Scientist: The binder covers a largely hydrophobic helical surface and its neighbouring loops on a Rap1a immunity protein domain-containing protein from Magnetovibrio blakemorei. It is a nanobody, numbered sequentially rather than by an antibody scheme.

The target is: MMQLCKDEISYCLAFISGFREGVMLSVGVANNLKSEGDKFGEIVIGCPPVDVENGLLFMVWKKYMESHPEDLRKFPGITLSYALSEVFPCKTP

The starting binder is: EVQLVESGGGVVQPGGSLRLSCAASGSDSGLLMMAWYRQAPGKQRELVALISRKGFIVSADSVKGRFTISRVNAKDTVYLQMNSLRPEDTALYYCYMVVQGRSGNYAYWGQGTLVTVSS

This is the structural model for those sequences.
Amino acid sequence: MMQLCKDEISYCLAFISGFREGVMLSVGVANNLKSEGDKFGEIVIGCPPVDVENGLLFMVWKKYMESHPEDLRKFPGITLSYALSEVFPCKTP
Amino acid sequence: EVQLVESGGGVVQPGGSLRLSCAASGSDSGLLMMAWYRQAPGKQRELVALISRKGFIVSADSVKGRFTISRVNAKDTVYLQMNSLRPEDTALYYCYMVVQGRSGNYAYWGQGTLVTVSS
């Protein structure tokens, strides 16, 4: 867990919010370019319900990192992506 | 359409135990994630524990070692075993489930079951 999260949990909640908004922007751009943006979003963030709390996502992320010490050196966005995909898989065709 | 029915709340003395259960009905898709939240008077609702379809479990620090979440997929049911109960565990406990639907995943809430821990 990043030291900033230990000192100020709101920093990591803001990171999650920005990550989710960045993915949604990227999905929209990809869709406008006809590049399957919805599938891209599913790969990156899984399929959480739209009204899920960032606090729940933070606790999932924290537990994921505790369970996967091999991922400690990876970028925060990558580990968040893995954590969300574990708990919120998408329906496959 | 999907309805969640909680049960198992009640009044118990400190140090006692309760087991909450919550069953989903009306779902024709798989349940992905099941959770318990609680809300004490005058406080924000907080996540107590969750369990994913594959058994990934998260618990709040305040309940680790005392509360155990489990699920029985064949019954679409989640349980919360609460041991070593304390007065600060007094709250309305809500079942929360994420259900995979045809047009996306949707979250559902139960109406809540009251747990009171007092002498």
């Amino acid at each position: 867990m990043m030291q900033l999260c230990k000192d100020e949990i709101s920093y990591c909640l803001a990171f999650i919010s920005g990550f989710r908004e960045g993915v949604m922007l990227s999905v929209g751009v990809a869709n406008n370019l006809k590049s399957e943006g919805d599938k891209f979003g599913e790969i990156v963030i899984g399929c959480p319900p739209v009204d899920v709390e960032n606090g729940l996502l933070f606790m999932v992320w924290k537990k994921y990192m505790e369970s996967h010490p091999e991922d400690l050196r990876k970028f925060p966005g990558i580990t968040l992506s893995y954590a969300l995909s574990e708990v919120f898989p998408c329906k496959t065709p | 359409e999907v309805q969640l029915v909680e049960s198992g709340g009640g009044v118990v003395q400190p140090g006692g135990s309760l087991r909450l259960s919550c069953a989903a009905s009306g779902s024709d898709s798989g349940l992905l994630m099941m959770a318990w939240y609680r809300q004490a008077p005058g406080k924000q609702r907080e996540l107590v524990a969750l369990i994913s379809r594959k058994g990934f479990i998260v618990s709040a620090d305040s309940v680790k070692g005392r509360f155990t979440i489990s699920r029985v997929n064949a019954k679409d049911t989640v349980y919360l075993q609460m041991n070593s109960l304390r007065p600060e565990d007094t709250a309305l406990y809500y079942c929360y489930m994420v259900v995979q639907g045809r047009s996306g995943n949707y979250a559902y809430w139960g109406q809540g079951t009251l747990v009171t821990v007092s002498s």

Colleague: Binder CDR2 and nearby framework residues cover the target's helical face, including Leu56, Met59, Lys63 and Val87. CDR1 reaches target Val87 and Phe88, while CDR3 lies along the loops holding Pro49 and Pro89. All structures and binding effects here are computed, not measured.

Scientist: Is predicted binding worse or better with L32E+L50I+A107R?

Colleague: Much worse, and the variant has no reliable placement on the target. Originally, binder Leu32 grazes target Val87 and Pro89, Leu50 rests on target Leu56, and Ala107 on target Pro49. New charges beside these nonpolar groups may be costly, but no single substitution can be blamed.

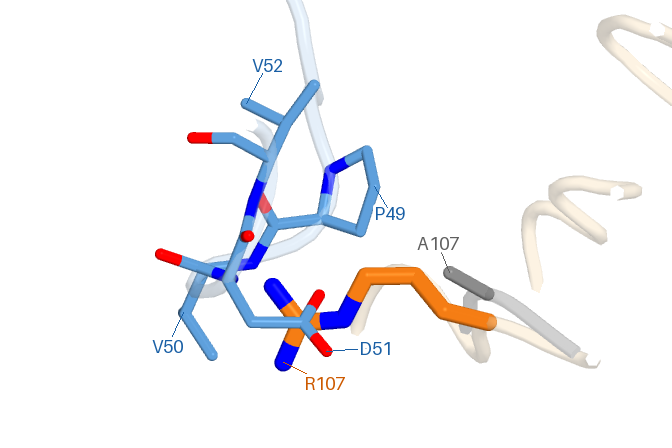
A107R on the earlier design's pose near target Pro49 and Asp51, with the old side chain gray, the new one orange and target residues blue. Only one of the repeated predictions is pictured each time, with dashes for its possible hydrogen bonds; the text counts only contacts that most of the models share.

Scientist: Compared with the starting design, does S52H improve predicted binding?

Colleague: No, it declines sharply. Binder Ser52 sits against target Val87, and with histidine the complex cannot be modelled with confidence. The ring probably needs more room than this spot offers.

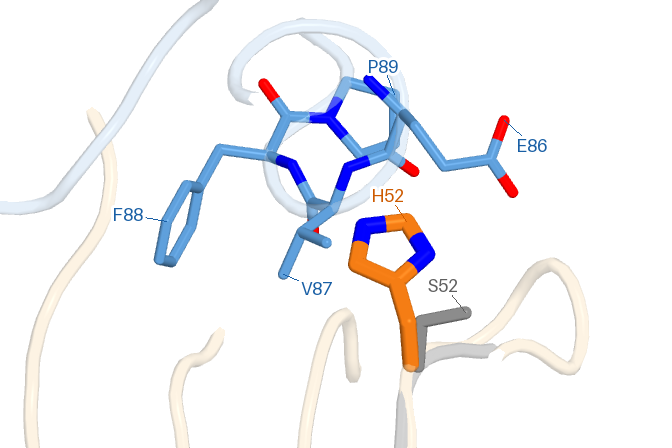
S52H on the earlier design's pose, near target Val87 and Phe88.

Scientist: Up, down or flat: how does F56M affect predicted binding?

Colleague: Up, making this the best design so far. Binder Phe56 touches target Lys63, Tyr64, Glu86 and Val87; methionine gives up Glu86 and reaches Val60. A flexible hydrophobic chain may fit between these helices better than a rigid ring. Elsewhere, binder Met33 gains target Leu56 and Gln100 hydrogen-bonds to the target's Pro89 backbone, although binder Asp61 loses its salt bridge with target Lys62.

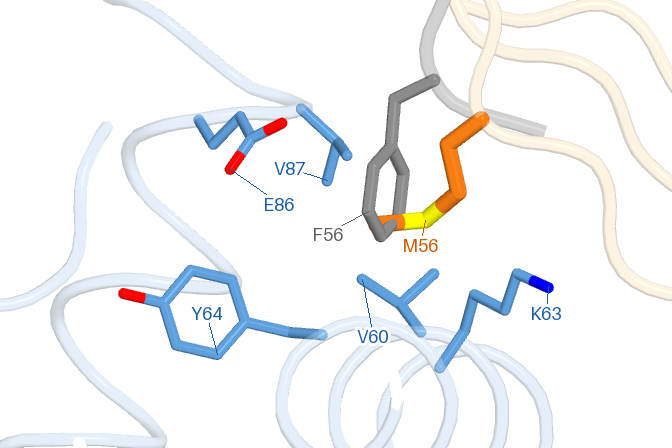
F56M among target Val60, Lys63, Tyr64, Glu86 and Val87.

Scientist: Is the prediction worse or better when G101L is added?

Colleague: Better, so Leu101 is carried forward with Met56. Both glycine and leucine at this CDR3 position only brush target Lys91, so the contacts don't explain the gain. Replacing glycine might steady the loop.

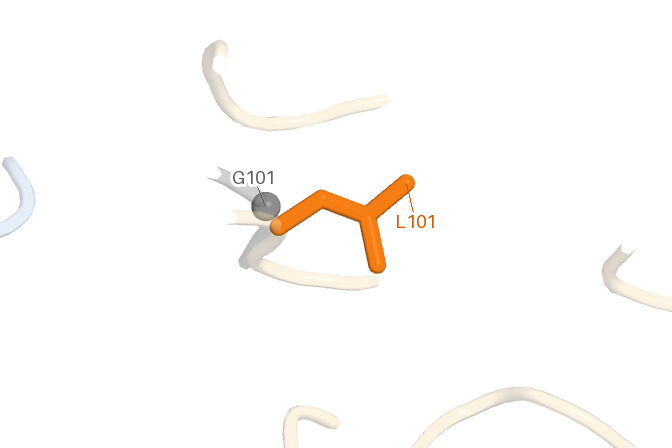
G101L, with no target residue close enough to draw.

Scientist: Against the best design so far, does V58A improve predicted binding?

Colleague: No, it is on a par, and valine stays. Either side chain at binder position 58 meets target Met59 and Lys63, suggesting that valine's extra methyl groups add little. Binder Tyr37 loses touch with target Leu56 at no evident cost.

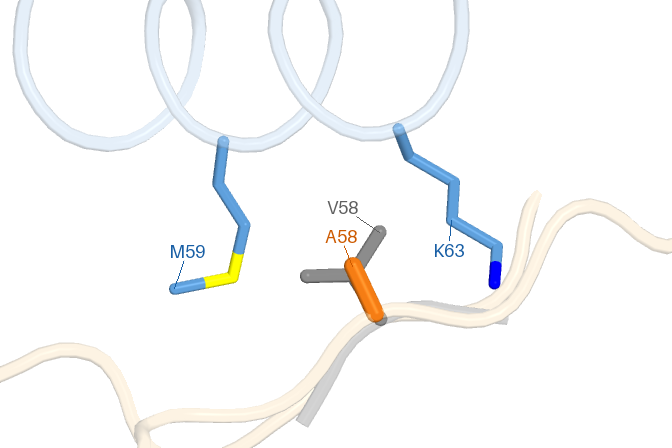
V58A beside target Met59 and Lys63.

Scientist: Does M56E send predicted binding up, down or nowhere?

Colleague: Far down, with no trustworthy bound arrangement. Binder Met56 lies among target Val60, Tyr64, Val87 and Lys63. Despite that lysine, glutamate would probably bury its charge in mostly nonpolar surroundings, close to the target's acidic Glu86. Phenylalanine and methionine both avoid that penalty.

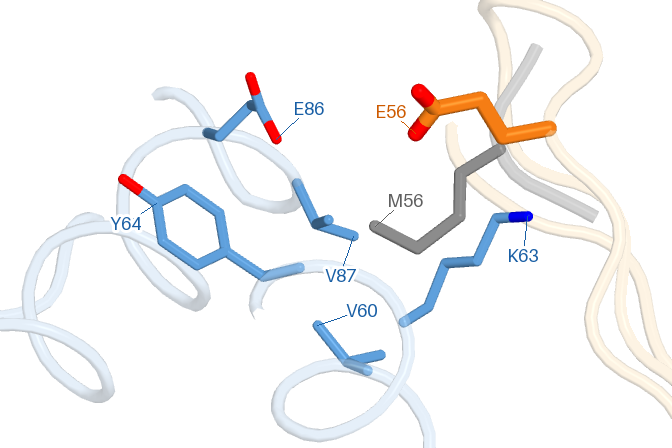
M56E with target Val60, Lys63, Tyr64, Glu86 and Val87.

Scientist: Is binding expected to be worse or better with A107S?

Colleague: Neither; it is about the same, and alanine stays. Binder Ala107 leans on target Pro49, whereas serine hydrogen-bonds to target Asp51 instead. The trade seems even, perhaps because such a bond must compete with water.

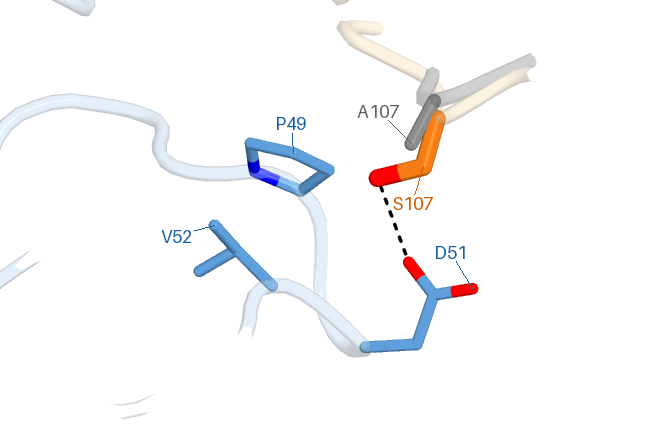
A107S near target Pro49, Asp51 and Val52.

Scientist: Does M33L improve the predicted binding?

Colleague: No, it is comparable, so methionine remains for now. Binder Met33 touches target Leu56, Val87 and Phe88. The shorter, branched leucine lets go of Val87 but keeps the others, which apparently gives this hydrophobic patch enough cover.

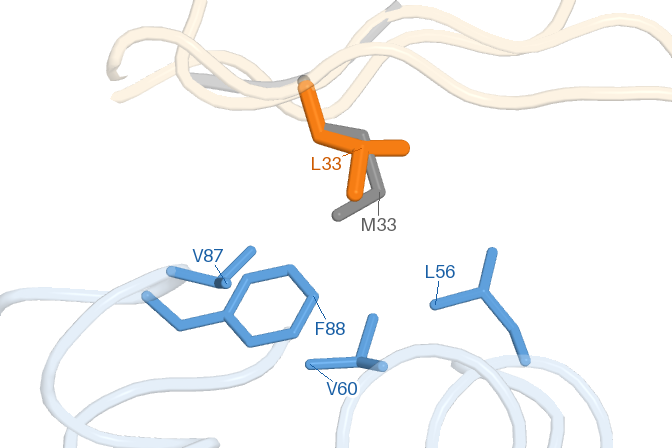
M33L near target Leu56, Val60, Val87 and Phe88.

Scientist: Up, down or flat for L32I in the predictions?

Colleague: Flat, and it isn't kept. Binder Leu32 rests on target Pro89, while isoleucine favors neighbouring Phe88, and binder Ser52 settles against target Val87. One nonpolar contact seems to stand in for another.

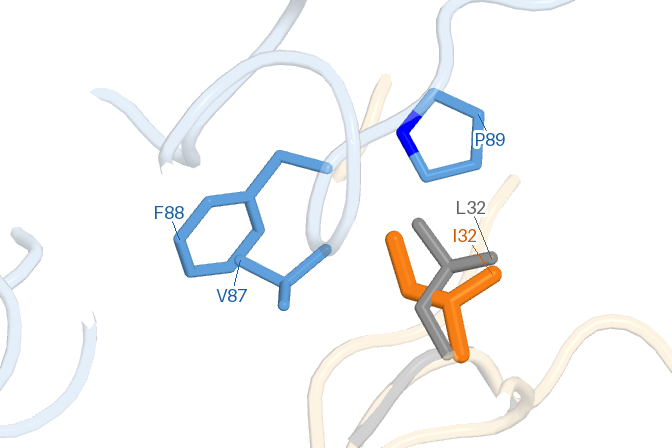
L32I beside target Val87, Phe88 and Pro89.

Scientist: Is modelled binding worse or better with L50E?

Colleague: Far worse, and the binder's position becomes uncertain. Binder Leu50 meets target Leu56 on the hydrophobic helix face. A carboxylate there would likely shed its water without finding a compensating partner.

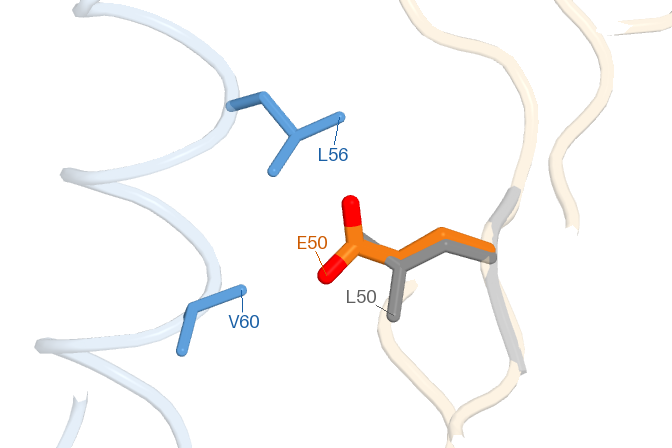
L50E on the earlier design's pose, near target Leu56 and Val60.

Scientist: Compared with the best design so far, is I57N predicted to improve binding?

Colleague: No, it is level, so isoleucine stays. Either residue at binder position 57 only skims target Lys63. Unlike its neighbour Met56, it seems too peripheral for polarity to matter much.

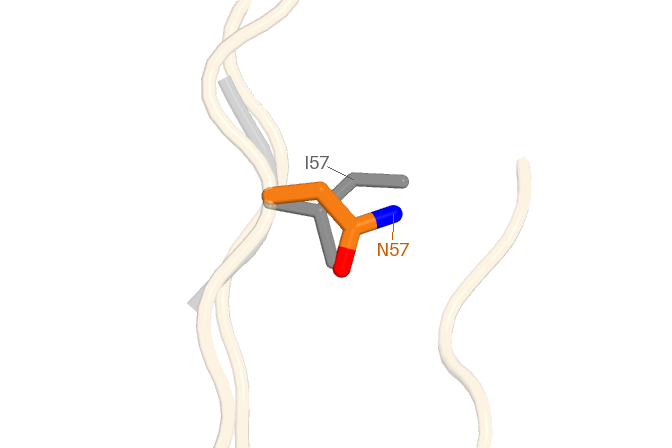
I57N, with no target residue near enough to show.

Scientist: Which way does Y106G move predicted binding: up, down or flat?

Colleague: Steeply down. Binder position 106 has only a glancing contact with target Pro49, before and after. Binder Met33 loses target Val87, while Gln100 gains a hydrogen bond to the target's Cys90 backbone. These shifts hardly explain so large a drop; the tyrosine may support CDR3's shape, which glycine would loosen.

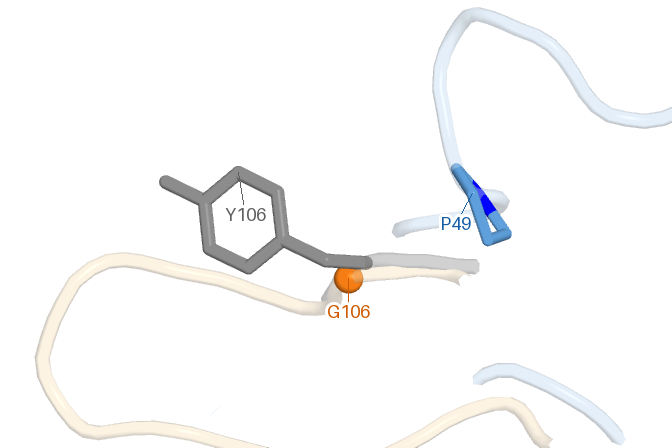
Y106G near target Pro49.

Scientist: Is the prediction worse or better with L32S+I57V+Q100I?

Colleague: Much worse. Binder Ser32 still meets target Pro89, and Val57 remains marginal at target Lys63. Binder Ile100 touches target Pro89 and Lys91, but its side chain cannot replace glutamine's hydrogen bond to the Pro89 backbone.

In the framework, binder Tyr37 and Leu47 lose target Leu56, and Arg45 loses its salt bridge to target Glu53. New contacts from binder Ser52 to target Val87 and Asn105 to target Cys47 apparently don't compensate. The lost hydrogen bond is a plausible cause, but it isn't isolated.

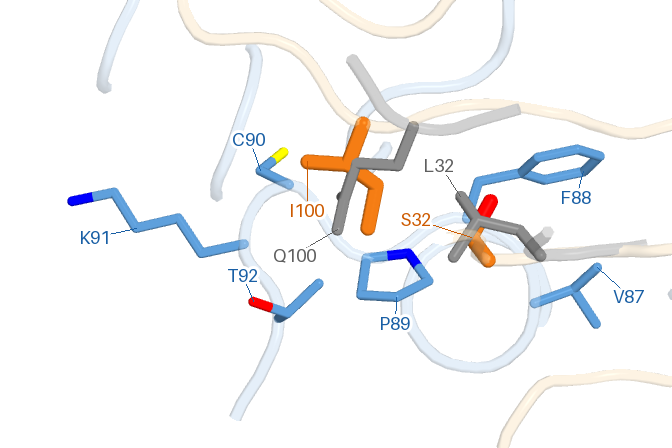
Q100I and L32S along the target stretch from Val87 to Thr92.

Scientist: Does L50I+I57Q+L101T improve predicted binding over the best design so far?

Colleague: No, it declines. Binder Ile50 keeps target Leu56 and adds Met59 and Val60, while binder Tyr37 loses Leu56. Binder Gln57 and Thr101 just graze target Lys63 and Lys91 respectively, like their predecessors. Losing the helpful Leu101 may matter, though the substitutions can't be separated. Wider contact at one position doesn't guarantee a gain.

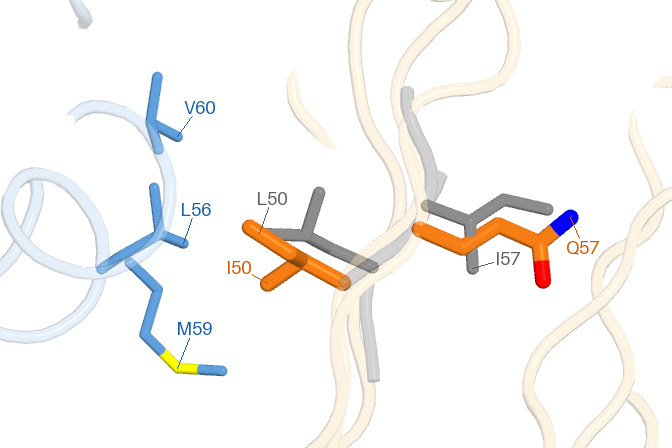
L50I and I57Q, with target Leu56, Met59 and Val60.

Scientist: Up, down or flat: what is predicted for L32P+S59G+L101F?

Colleague: Down, by a lot. Binder Pro32 loses leucine's hold on target Pro89, and Phe101 has no lasting contact where leucine brushed target Lys91. Binder position 59 stays at the fringe of target Met59. Proline restricts a backbone and glycine frees it, so altered loop shapes may contribute.

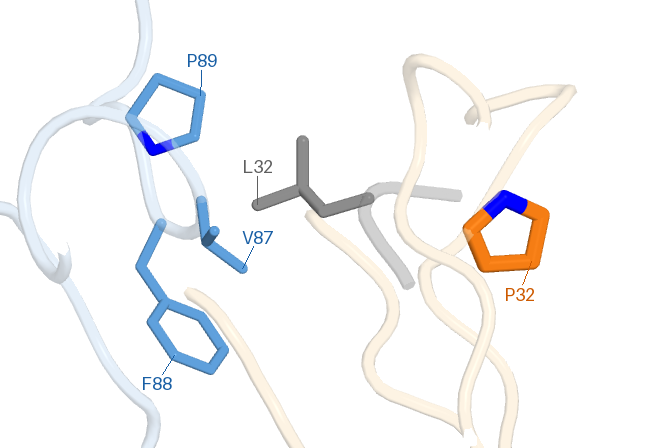
L32P near target Val87, Phe88 and Pro89.

Scientist: Is binding predicted to be worse or better with S52M+Y96E+Q100R?

Colleague: Far worse, with no dependable model of the complex. Beforehand, binder Ser52 lies just by target Val87, Tyr96 covers target Leu56, and Gln100 bonds to the target's Pro89 backbone while resting against Lys91. Methionine could crowd the first site, glutamate puts charge against a leucine, and arginine approaches a like charge. Any of these might be responsible.

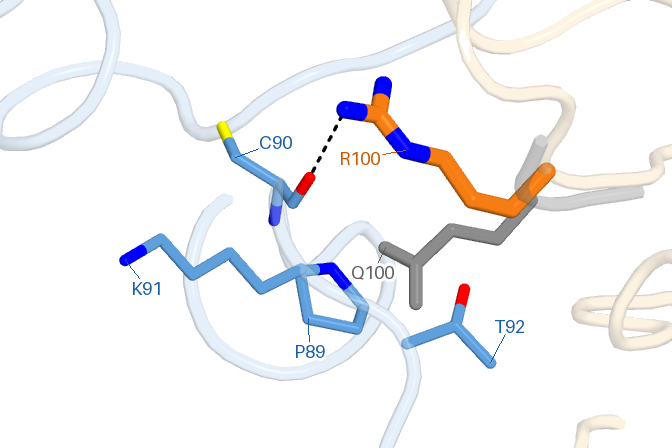
Q100R on the earlier design's pose, near target Pro89, Cys90, Lys91 and Thr92.

Scientist: Against the best design so far, does G30I+M33L+V58A improve predicted binding?

Colleague: Yes, it improves, and all three are carried forward. Binder Ile30 reaches target Thr92, where glycine had no stable contact. Binder Leu33 keeps target Leu56 and Phe88 but drops Val87, and Ala58 keeps target Met59 and Lys63. Meanwhile, binder Leu32 gains target Phe88, Ser52 gains target Val87, and Leu50 shifts from target Leu56 to Met59.

M33L and V58A each changed little alone, which makes Ile30 a tempting explanation. It has no variant of its own, however, so the credit belongs to the combination.

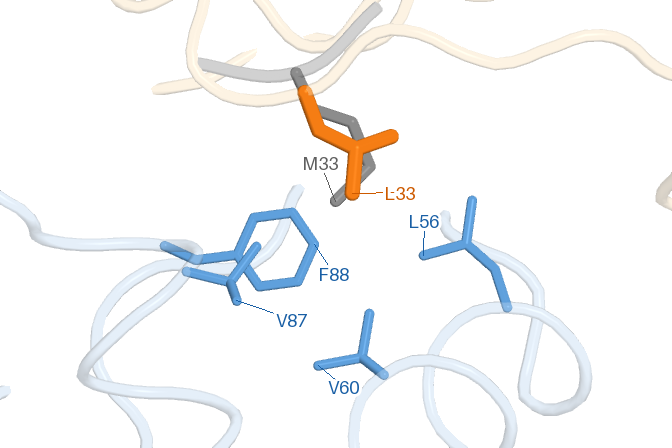
M33L with target Leu56, Val60, Val87 and Phe88.

Scientist: Does I57L leave predicted binding up, down or flat?

Colleague: Flat, and isoleucine stays. Leucine at binder position 57 makes the same faint contact with target Lys63. As with asparagine, there seems to be little here to gain or lose.

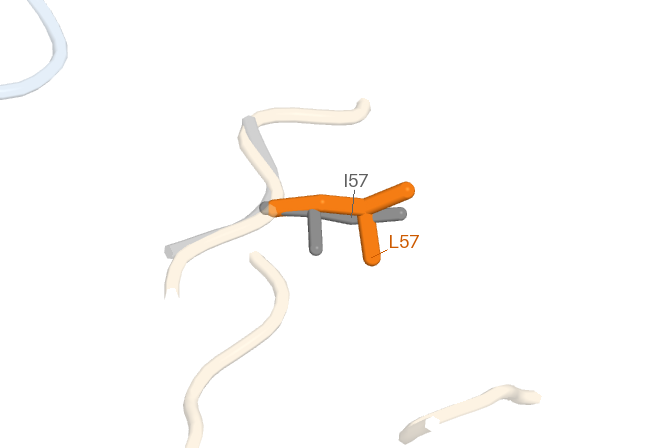
I57L, with no target residue within drawing range.

Scientist: Is modelled binding worse or better with L33T+S52Y+N105I?

Colleague: Much worse, and the binder cannot be placed with confidence. Threonine offers less hydrophobic surface than binder Leu33 does to target Leu56 and Phe88. Tyrosine adds bulk where binder Ser52 meets target Val87. Isoleucine removes the amide with which binder Asn105 can hydrogen-bond to the target's Cys47 and Pro89 backbones. Each could hurt, but their shares are unknown.

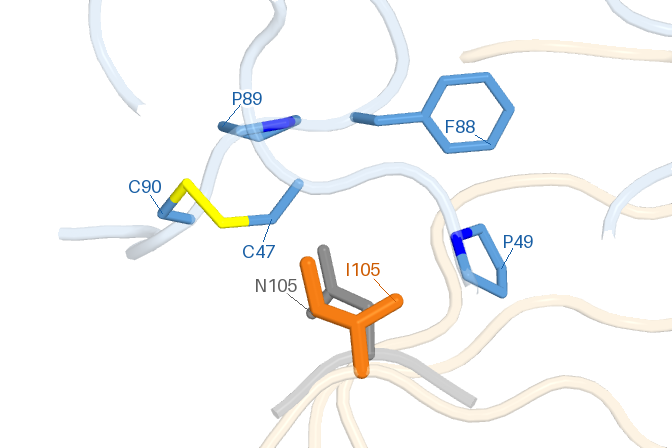
N105I on the earlier design's pose, near target Cys47, Pro49 and Pro89.

Scientist: Which design is best overall?

Colleague: The one carrying G30I+M33L+F56M+V58A+G101L. It is predicted to bind far better than the start, with a confidently modelled interface.

Its sequence is: EVQLVESGGGVVQPGGSLRLSCAASGSDSILLLMAWYRQAPGKQRELVALISRKGMIASADSVKGRFTISRVNAKDTVYLQMNSLRPEDTALYYCYMVVQLRSGNYAYWGQGTLVTVSS

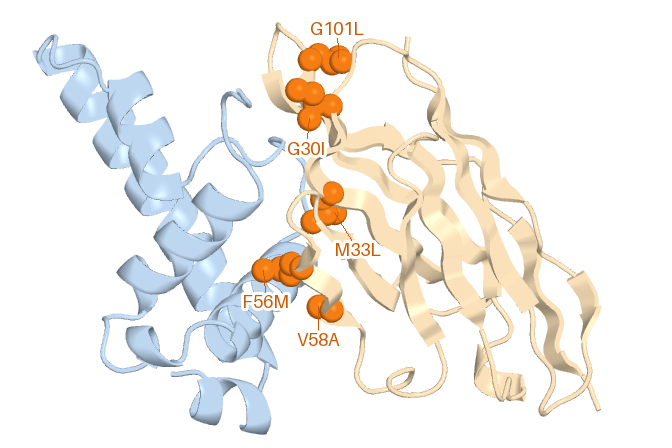
The final complex, with the target pale blue, the binder pale orange and side chains that differ from the start as orange spheres.

Scientist: What does this target want from a binder?

Colleague: The predictions favor hydrophobic cover for its helical face. Binder Met56 fits among target Val60, Lys63, Tyr64 and Val87. Binder Leu33, Tyr37, Leu47 and Tyr96 surround target Leu56, with Leu50 against target Met59 and Arg45 pairing with target Glu53 nearby.

Along the target's loops, they favor a mixture. Binder Ile30, Leu32 and Val98 supply nonpolar contact to target Thr92, Pro89, Phe88 and Pro49. Binder Gln100 hydrogen-bonds to the backbone at target Pro89, Cys90 and Thr92, and Asn105 at Cys47 and Pro89, although neither amide is changed alone. Binder Leu101 and Tyr106 are worth keeping despite scant contact, while positions 57, 58 and 107 tolerate modest changes.

The predictions argue against glutamate at binder positions 50 and 56, glycine at 106, and bulk at 52, where a small serine appears to suit the space beside target Val87.